# Fitting a minibinder to a bacterial winged helix domain

The site posed a problem of mixed chemistry: a few nonpolar side chains and a tyrosine lay among many lysines, an arginine and scattered aspartates. Covering such a surface displaces water, which is costly wherever a charge is left without a partner. The target was a bacterial conserved virulence factor B-like winged helix domain-containing protein.

Target sequence: MKNSYKHLKETVEPGVFTQWQEVDVEIYAFTDLGMKVAINNEYTGLVYGNQVYGDYHEGQKLKAYIKFVREDGKIDVSLQPKQIRHVASITDKIMEHLKAAGGKSGFNDKSSAEAIKKEFQVSKKVFKQAIGRLYKQHKIKITDNGIELVK

Starting binder, 92 residues: SLAAEAFALIHELFLVVFGYDEEQLEDNPEVDRFIDEAFATVHRIQKRARRAEREGAEAGGPPDPRALRAVMRQARRAMRQIRRRIRELRAQ

Predicted structure:
């Protein structure tokens, strides 16, 4: 273990974190299970690889969230907020994308997961939930060719 | 108008499919395939409705009522089929 990460505690006592609490993380290692992160420069946490929807590298610092503290005190970390808040933030990104594109976009519910991941850094499921929310609110139209702002 | 009624049905179809998709917390290939097929069906119905609007406008008038009634029948049939399939998938 490199000296720069030797100080990190591998477990946490109950009550130190609340679920979905926002924390600062630094990515310090990639493993078969996912990314190891230093939480607030005090604790080791894990982001499971199947929850990673972007490109990350060692030394990168970003905001993250306490997903779950296990019974053994180990910490699971999410790079996205709780799903409801995550979908809400993605609706804002979609609206900004639409406004920047002149009110029309080629993305819709039929877009590939790869294209969505590249543009929005989210799963297709979250993206579909976000456009569904915008659609329910009458903020967008959905066409075969994409989505459009409601004038 | 008859066009407004057709698009209201299409809007409801989208809401039903989006609502069911929102309930899915885990990946399930059977459910994912159904959702994709359901969206494809709603898109086809919307495309027919928009074609009727375009053709009416090109002729200087409203959409053909026969075409819109056909769209509405298709939408109602799709609604019943999609809701029935959702009930079946929920029961698994």
């Amino acid at each position: 273990m490199k000296n720069s990460y030797k100080h990190l505690k591998e477990t946490v006592e109950p009550g130190v974190f609340t679920q979905w609490q926002e924390v600062d993380v630094e990515i310090y290692a990639f493993t078969d299970l996912g990314m190891k992160v230093a939480i607030n420069n005090e604790y080791t946490g894990l982001v499971y690889g199947n929850q990673v929807y972007g490109d990350y590298h060692e030394g990168q610092k970003l905001k993250a969230y306490i997903k779950f503290v296990r019974e053994d005190g180990k910490i699971d970390v999410s790079l996205q907020p709780k799903q409801i808040r995550h979908v809400a933030s993605i609706t804002d990104k979609i609206m900004e994308h639409l406004k920047a594109a002149g009110g029309k976009s080629g993305f819709n519910d039929k877009s590939s997961a790869e294209a969505i991941k590249k543009e929005f850094q989210v799963s297709k499921k979250v993206f579909k939930q976000a456009i569904g929310r915008l659609y329910k609110q009458h903020k967008i139209k959905i066409t075969d060719n994409g989505i459009e702002l409601v004038k | 108008s008859l066009a407004a009624e057709a698009f209201a049905l299409i809007h409801e179809l989208f809401l039903v499919v989006f609502g069911y998709d929102e309930e899915q917390l885990e990946d399930n290939p059977e459910v994912d395939r159904f959702i994709d097929e359901a969206f494809a069906t709603v898109h086809r119905i919307q495309k027919r409705a928009r074609r009727a609007e375009r053709e009416g406008a090109e002729a200087g008038g409203p959409p053909d009522p026969r075409a819109l009634r056909a769209v509405m029948r298709q939408a109602r049939r799709a609604m019943r089929q999609i809701r029935r399939r959702i009930r079946e998938l929920r029961a698994q």

All structures and outcomes here came from computation rather than measurement.

At the start, the binder's first helix set His11, Phe14, Leu15 and Phe18 around target Tyr135, while its Asp21 and Glu22 paired with target Lys128 and Lys136. Its second helix reached target Asp109, Lys110 and Ile142. Each variant introduced mutations into the working design, the best binder so far, and was compared with it.

## 1. Positions 21, 24, 35 and 50

Introduced together, aspartate 21 to threonine, glutamine 24 to isoleucine, isoleucine 35 to alanine and arginine 50 to histidine compromised the predicted affinity. Binder Asp21 had formed a salt bridge with target Lys128, which neutral threonine cannot do, while the other three residues had only grazed the target. The variant could not be placed reliably, so the lost charge was only a possible cause.

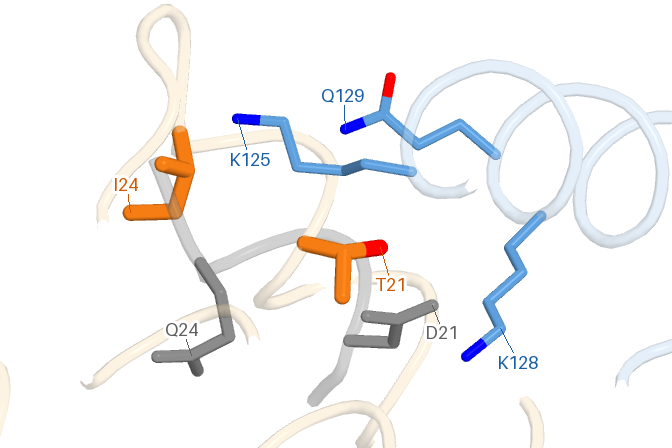
Aspartate 21 to threonine and glutamine 24 to isoleucine, with old side chains gray, new ones orange, and target Lys125, Lys128 and Gln129 blue. These views use one predicted model apiece and draw its polar contacts as dashes; the text counts only contacts that most of the models share.

## 2. Positions 18 and 21

For phenylalanine 18 to leucine with aspartate 21 to tyrosine, predicted binding was sharply down. Binder Phe18 had lain across target Ile131, Gly132, Tyr135 and Ile142, the nonpolar centre of the site. No dependable pose emerged. Leucine may have covered too little of that patch, and tyrosine could not replace the salt bridge to target Lys128.

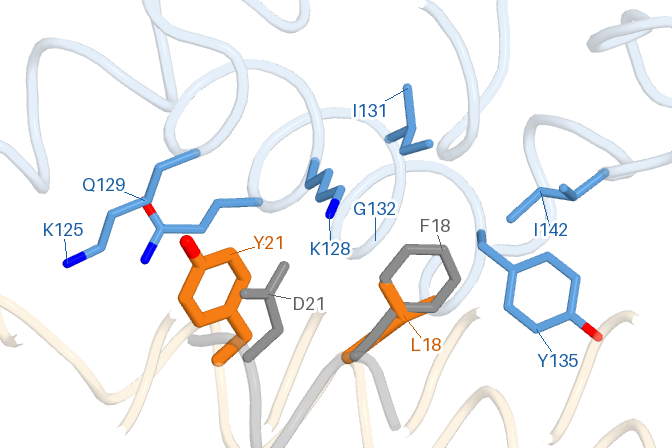
Phenylalanine 18 to leucine and aspartate 21 to tyrosine, with target Lys128, Ile131, Gly132, Tyr135 and Ile142.

## 3. Positions 24 and 27

Modelled with the target, the variant carrying glutamine 24 to asparagine and aspartate 27 to glutamate seemed no different as a binder. In the binder's loop, Asn24 made a backbone hydrogen bond to target Lys125, and Glu27 brushed target Tyr53, Ser123 and Lys125. Binder Asp21 also gained a salt bridge to that lysine. Both mutations preserved their chemistry, perhaps explaining the tie, and neither was kept.

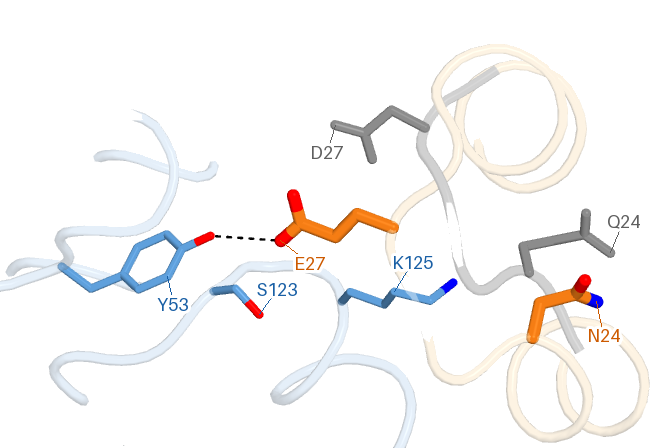
Glutamine 24 to asparagine and aspartate 27 to glutamate, with target Tyr53, Ser123 and Lys125.

## 4. Position 46

Introduced into the second helix, glutamine 46 to methionine improved the predicted affinity. Glutamine had hydrogen-bonded to the backbone of target Ile142, whereas methionine lay against Ile142 and Thr143. Binder Arg50 now bonded to that backbone and paired with target Asp144, and binder Phe18 gained contact with target Asp109. The flexible nonpolar chain apparently added packing while a neighbour took over the polar role. Met46 entered the working design.

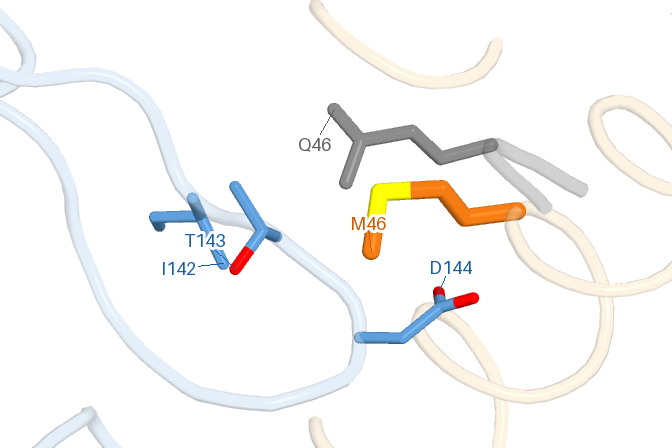
Glutamine 46 to methionine, with target Ile142, Thr143 and Asp144.

## 5. Positions 18 and 21

For phenylalanine 18 to isoleucine with aspartate 21 to tyrosine, computed binding was down. Binder Phe18 had covered the nonpolar centre and target Asp109, while binder Asp21 had rested on target Lys128 and made a backbone hydrogen bond to Gln129. The new pose was uncertain. Branched isoleucine was plausibly a poor substitute for a broad ring, but Tyr21 again prevented a clean attribution.

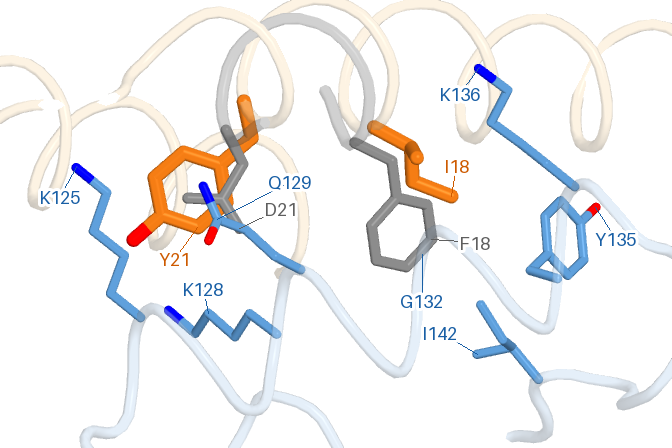
Phenylalanine 18 to isoleucine and aspartate 21 to tyrosine, with target Lys128, Gln129, Gly132, Tyr135 and Ile142.

## 6. Positions 11 and 47

The variant with histidine 11 to serine and lysine 47 to arginine seemed a weaker binder in the model. Binder Ser11 kept a hydrogen bond to target Tyr135 but lacked histidine's packing against it. Binder Arg47 touched target Asp144, as lysine had, yet brought its positive charge near target Lys110. Binder Arg50 also lost its salt bridge to target Asp144. Either reduced packing or less favorable charge pairing could have been responsible.

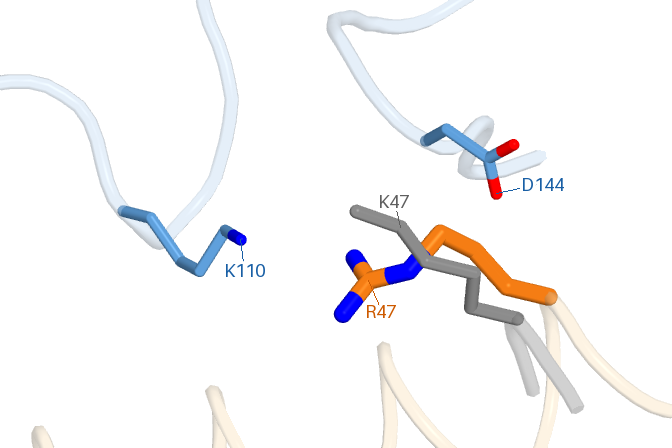
Lysine 47 to arginine, with target Lys110 and Asp144.

## 7. Position 39

On its own, phenylalanine 39 to threonine severely compromised the predicted affinity. The ring had reached from the second helix to target Asp109 and Lys128, and without it no reliable complex was found. Threonine is small, polar and branched close to the backbone, so it may have both removed packing and weakened the helix.

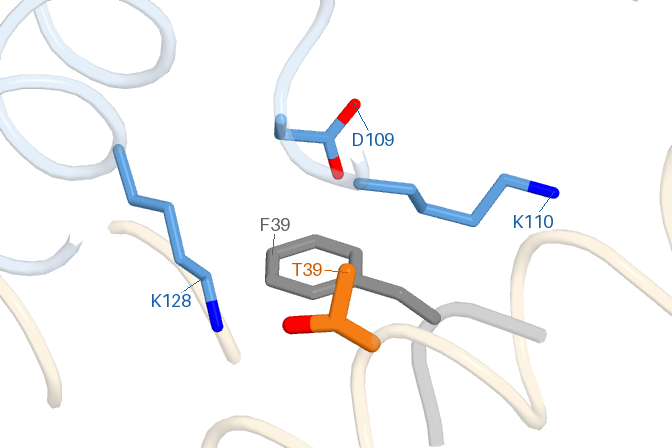
Phenylalanine 39 to threonine, with target Asp109, Lys110 and Lys128.

## 8. Positions 15 and 25

With leucine 15 to tyrosine and leucine 25 to valine, expected binding fell steeply. Binder Leu15 had nestled against target Tyr135 and Lys136, whereas binder Leu25 had only skimmed target Gln83 and Lys125. Crowding by the larger tyrosine was a reasonable suspicion, although the pose was unresolved and neither mutation was tested alone.

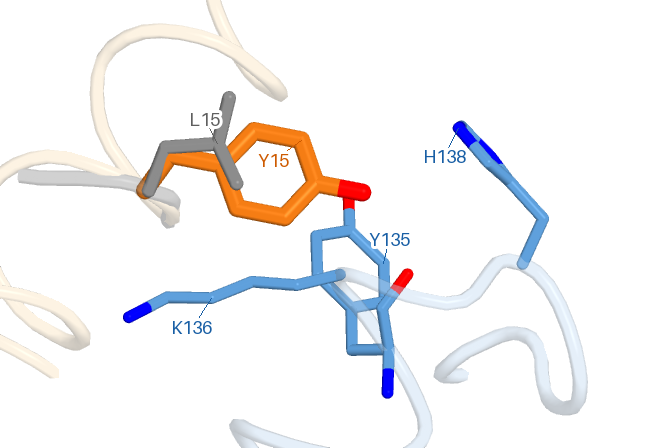
Leucine 15 to tyrosine, laid onto the earlier design's pose, with target Tyr135, Lys136 and His138.

## 9. Position 14

Modelled in the complex, the phenylalanine 14 to leucine variant appeared to bind more weakly. Phenylalanine had spanned target Tyr135 and Ile142, but leucine reached only Tyr135. At target Lys125, binder Asp32 gained a salt bridge and binder Gln24 lost a backbone hydrogen bond. Nonpolar character alone seemed insufficient at position 14, where the ring's reach probably mattered.

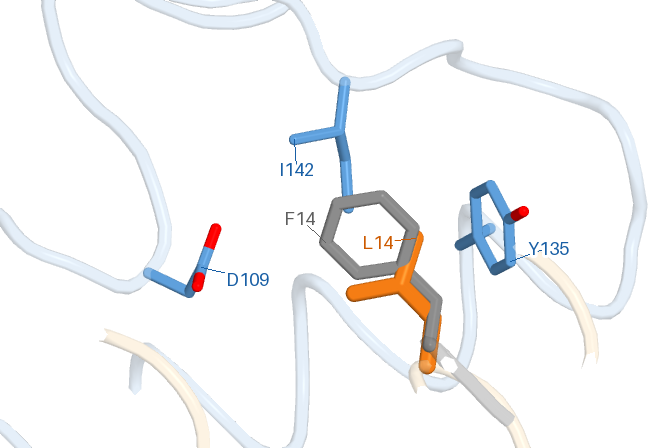
Phenylalanine 14 to leucine, with target Asp109, Tyr135 and Ile142.

## 10. Positions 22 and 39

Together, glutamate 22 to aspartate and phenylalanine 39 to leucine improved the computed affinity. The shorter acid switched its salt bridge from target Lys136 to Arg133, whose guanidinium group is well suited to a carboxylate. Binder Leu39 kept contact with target Asp109 but not Lys128, and binder Phe18 lost its packing against target Ile131.

The new pairing may have outweighed these losses, though neither mutation was isolated. Position 39 evidently did not require a ring. Both mutations were carried forward.

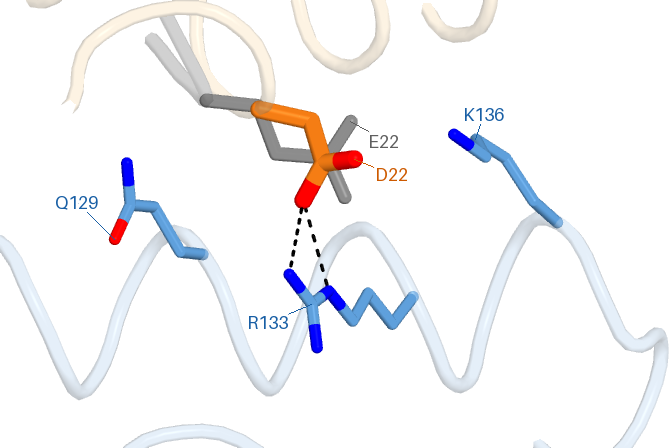
Glutamate 22 to aspartate, with target Gln129, Arg133 and Lys136.

## 11. Positions 15 and 39

For leucine 15 to glycine with leucine 39 to glutamate, predicted binding was far lower. No trustworthy pose remained, but chemistry suggested two causes. Glycine removed the side chain that had met target Tyr135 and Lys136, and it tends to loosen helices. Glutamate put a negative charge where leucine had touched target Asp109, inviting repulsion.

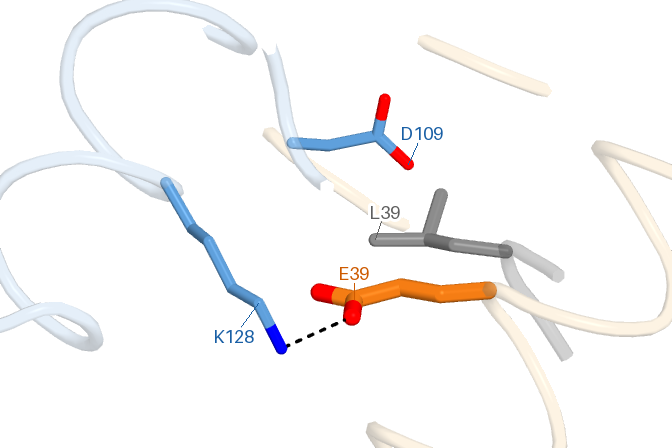
Leucine 39 to glutamate, with target Asp109 and Lys128.

## 12. Positions 14, 21, 27 and 50

The variant combining phenylalanine 14 to valine, aspartate 21 to histidine, aspartate 27 to glutamate and arginine 50 to histidine was modelled as a much weaker binder. Binder Val14 fell short of target Ile142, and binder His50 lost arginine's bonds to target Ile142 and Asp144. Binder Glu27 gave up a salt bridge to target Lys125, while binder Phe18 came away from target Tyr135. Binder His21 added packing along target Lys125, Lys128 and Gln129, apparently too little to compensate.

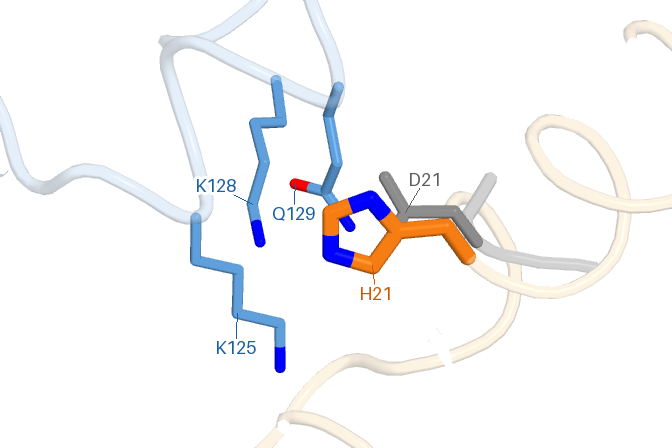
Aspartate 21 to histidine, with target Lys125, Lys128 and Gln129.

## 13. Positions 14 and 50

Introduced as a pair, phenylalanine 14 to tyrosine and arginine 50 to histidine greatly reduced the predicted affinity. Binder Tyr14 still met target Tyr135 and Ile142. Binder His50 merely grazed target Asp144, losing both the salt bridge there and the bond to the Ile142 backbone. Binder Phe18 and His43 also lost their hold on target Asp109. The added hydroxyl may have disturbed nearby packing, but its effect could not be separated from the loss of arginine.

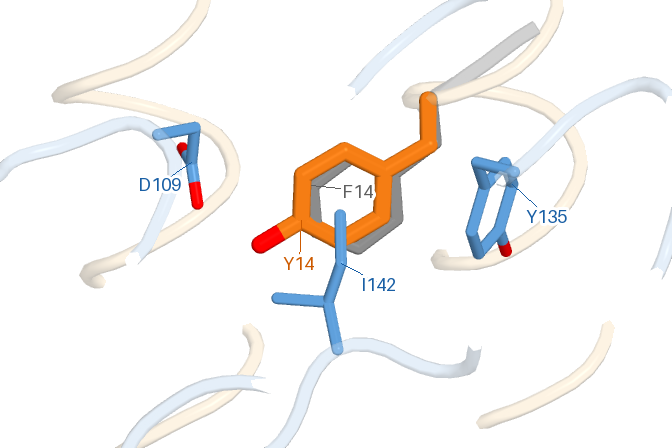
Phenylalanine 14 to tyrosine, with target Asp109, Tyr135 and Ile142.

## 14. Positions 19, 21, 40 and 71

For glycine 19 to aspartate, aspartate 21 to leucine, alanine 40 to aspartate and valine 71 to isoleucine, predicted binding was up. Binder Asp19 and Asp40, at previously almost idle positions, formed salt bridges with target Lys136 and Lys110, respectively. Binder Leu21 kept the backbone hydrogen bond to target Gln129 and added packing against Lys128 and Gln129. Position 71, in the third helix, still made no lasting contact.

Pairing more of the target's lysines and adding nonpolar contact plausibly outweighed a lost salt bridge between binder Arg50 and target Asp144. All four mutations joined the working design, their individual contributions unknown.

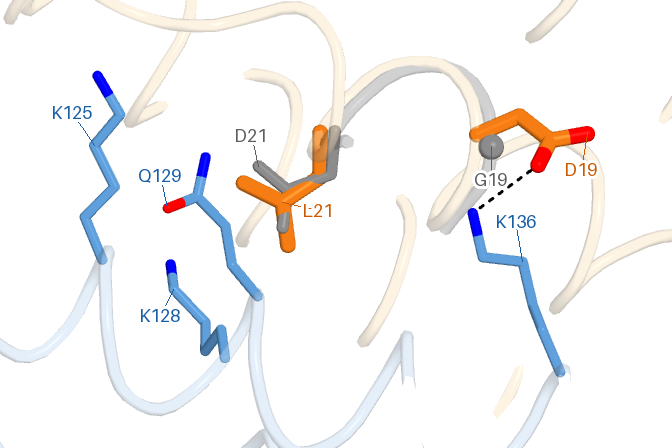
Aspartate 21 to leucine and glycine 19 to aspartate, with target Lys125, Lys128, Gln129 and Lys136.

## 15. Position 50

The arginine 50 to tryptophan variant seemed to bind about equally well in the model. It exchanged a hydrogen bond to the backbone of target Ile142 for packing against Asp144. Arginine was thus replaceable in this design, perhaps because a large ring offered contact that histidine had not in earlier variants. The working design retained Arg50.

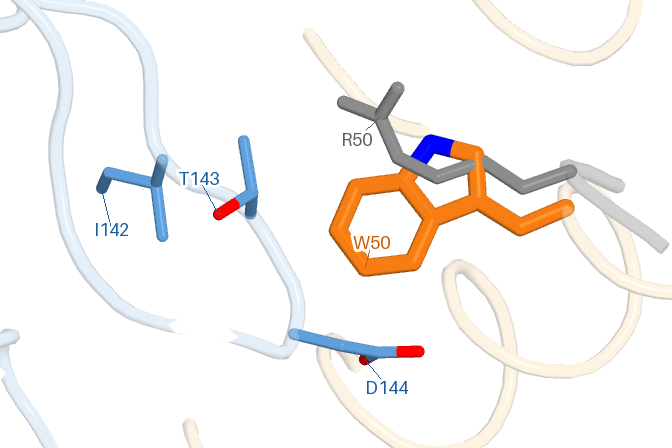
Arginine 50 to tryptophan, with target Ile142, Thr143 and Asp144.

## 16. Positions 18 and 26

Introduced into the binder, phenylalanine 18 to asparagine and glutamate 26 to tryptophan badly compromised the expected affinity. Small, polar asparagine abandoned the packing against target Asp109, Gly132, Tyr135 and Ile142. Binder Met46 also left target Ile142, and binder Gln24 lost backbone hydrogen bonds to target Gln83 and Lys125. Binder Trp26 reached target Trp20, and binder Arg50 gained contacts with target Thr143 and Asp144, but these peripheral additions apparently could not offset an uncovered centre.

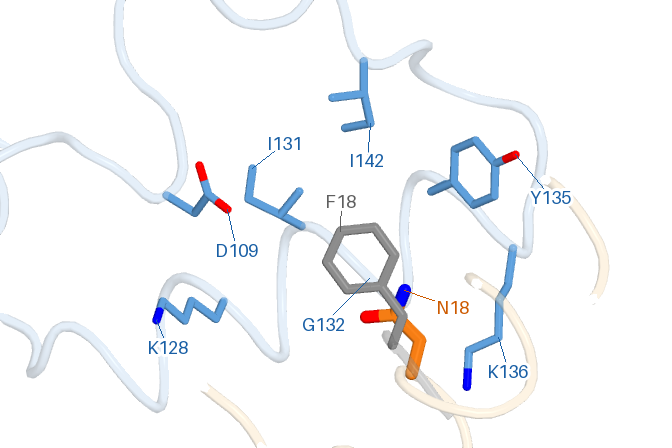
Phenylalanine 18 to asparagine, with target Asp109, Lys128, Gly132, Tyr135, Lys136 and Ile142.

## 17. Positions 14, 25, 35 and 36

With phenylalanine 14 to valine, leucine 25 to isoleucine, isoleucine 35 to tryptophan and aspartate 36 to leucine, computed binding dropped sharply. The binder lost both a ring spanning target Tyr135 and Ile142 and an acid pairing with target Lys124 and Lys128. These were likelier causes than the mutations at positions 25 and 35, which had made only glancing contact, but the pose was too uncertain to confirm it.

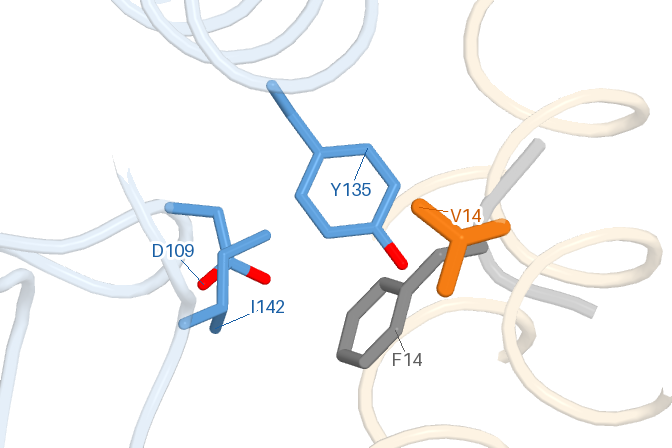
Phenylalanine 14 to valine, with target Asp109, Tyr135 and Ile142.

## 18. Positions 22, 35, 43 and 46

The variant carrying aspartate 22 to glutamate, isoleucine 35 to glutamine, histidine 43 to glutamate and methionine 46 to tyrosine seemed a far weaker binder when modelled. Binder Glu22 preserved salt bridges to target Arg133 and Lys136, and binder Gln35 made no consistent contact.

The likelier trouble lay elsewhere. Binder Glu43 paired with target Lys110 but set a like charge beside Asp109, histidine's former hydrogen-bond partner. Binder Tyr46 scarcely reached target Ile142, losing methionine's packing. Binder Phe18, Gln24 and Asp36 also lost contacts with target Asp109, Lys125 and Lys124, respectively.

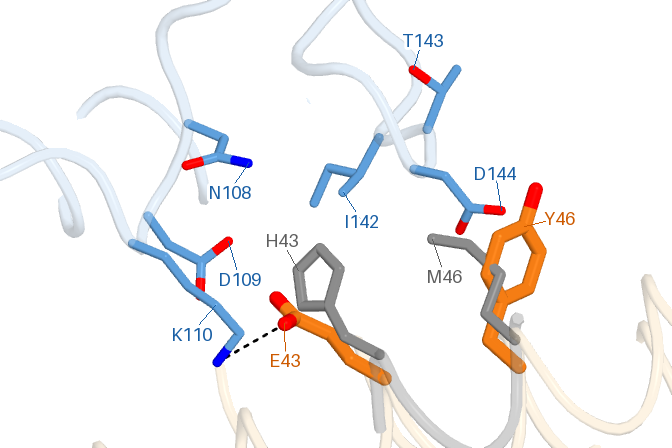
Histidine 43 to glutamate and methionine 46 to tyrosine, with target Asp109, Lys110, Ile142 and Thr143.

## The resulting design

Variant 14 was the best overall, with a confidently modelled interface and far better predicted binding than the start. Its accumulated mutations were Asp19, Leu21, Asp22, Leu39, Asp40, Met46 and Ile71.

Final sequence: SLAAEAFALIHELFLVVFDYLDEQLEDNPEVDRFIDEALDTVHRIMKRARRAEREGAEAGGPPDPRALRAIMRQARRAMRQIRRRIRELRAQ

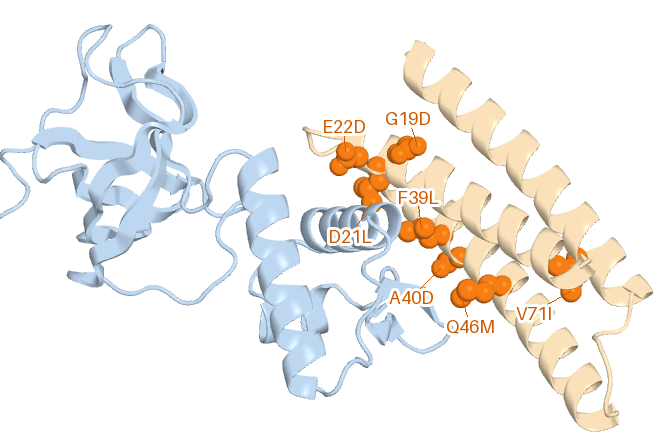
The whole final complex, with the target pale blue, the binder pale orange and side chains that differ from the start as orange spheres.

## What the target wanted from a binder

The predictions favored a nonpolar centre over target Tyr135 and Ile142, built from binder Phe14, Leu15, Phe18 and Met46, with His11 supplying both packing and a hydrogen bond. Beside target Asp109, they favored a sizeable nonpolar residue at binder position 39 and histidine at 43. Single mutations supported the preferences at 14, 39 and 46, while the rest were inferred from combinations.

Around that centre, the favored design matched the target's lysines and arginine with acids at binder positions 19, 22, 27, 36 and 40, and laid Leu21 along target Lys128 and Gln129. Binder position 50 accepted arginine or tryptophan, and 24 and 27 tolerated a conservative pair of mutations.

The predictions argued against shrinking the binder's rings at 14 and 18, placing glycine or tyrosine at 15, threonine at 39 or histidine at 50, and bringing like charges together. Acids appeared useful facing the target's basic rim, but not at binder positions 39 and 43, next to target Asp109.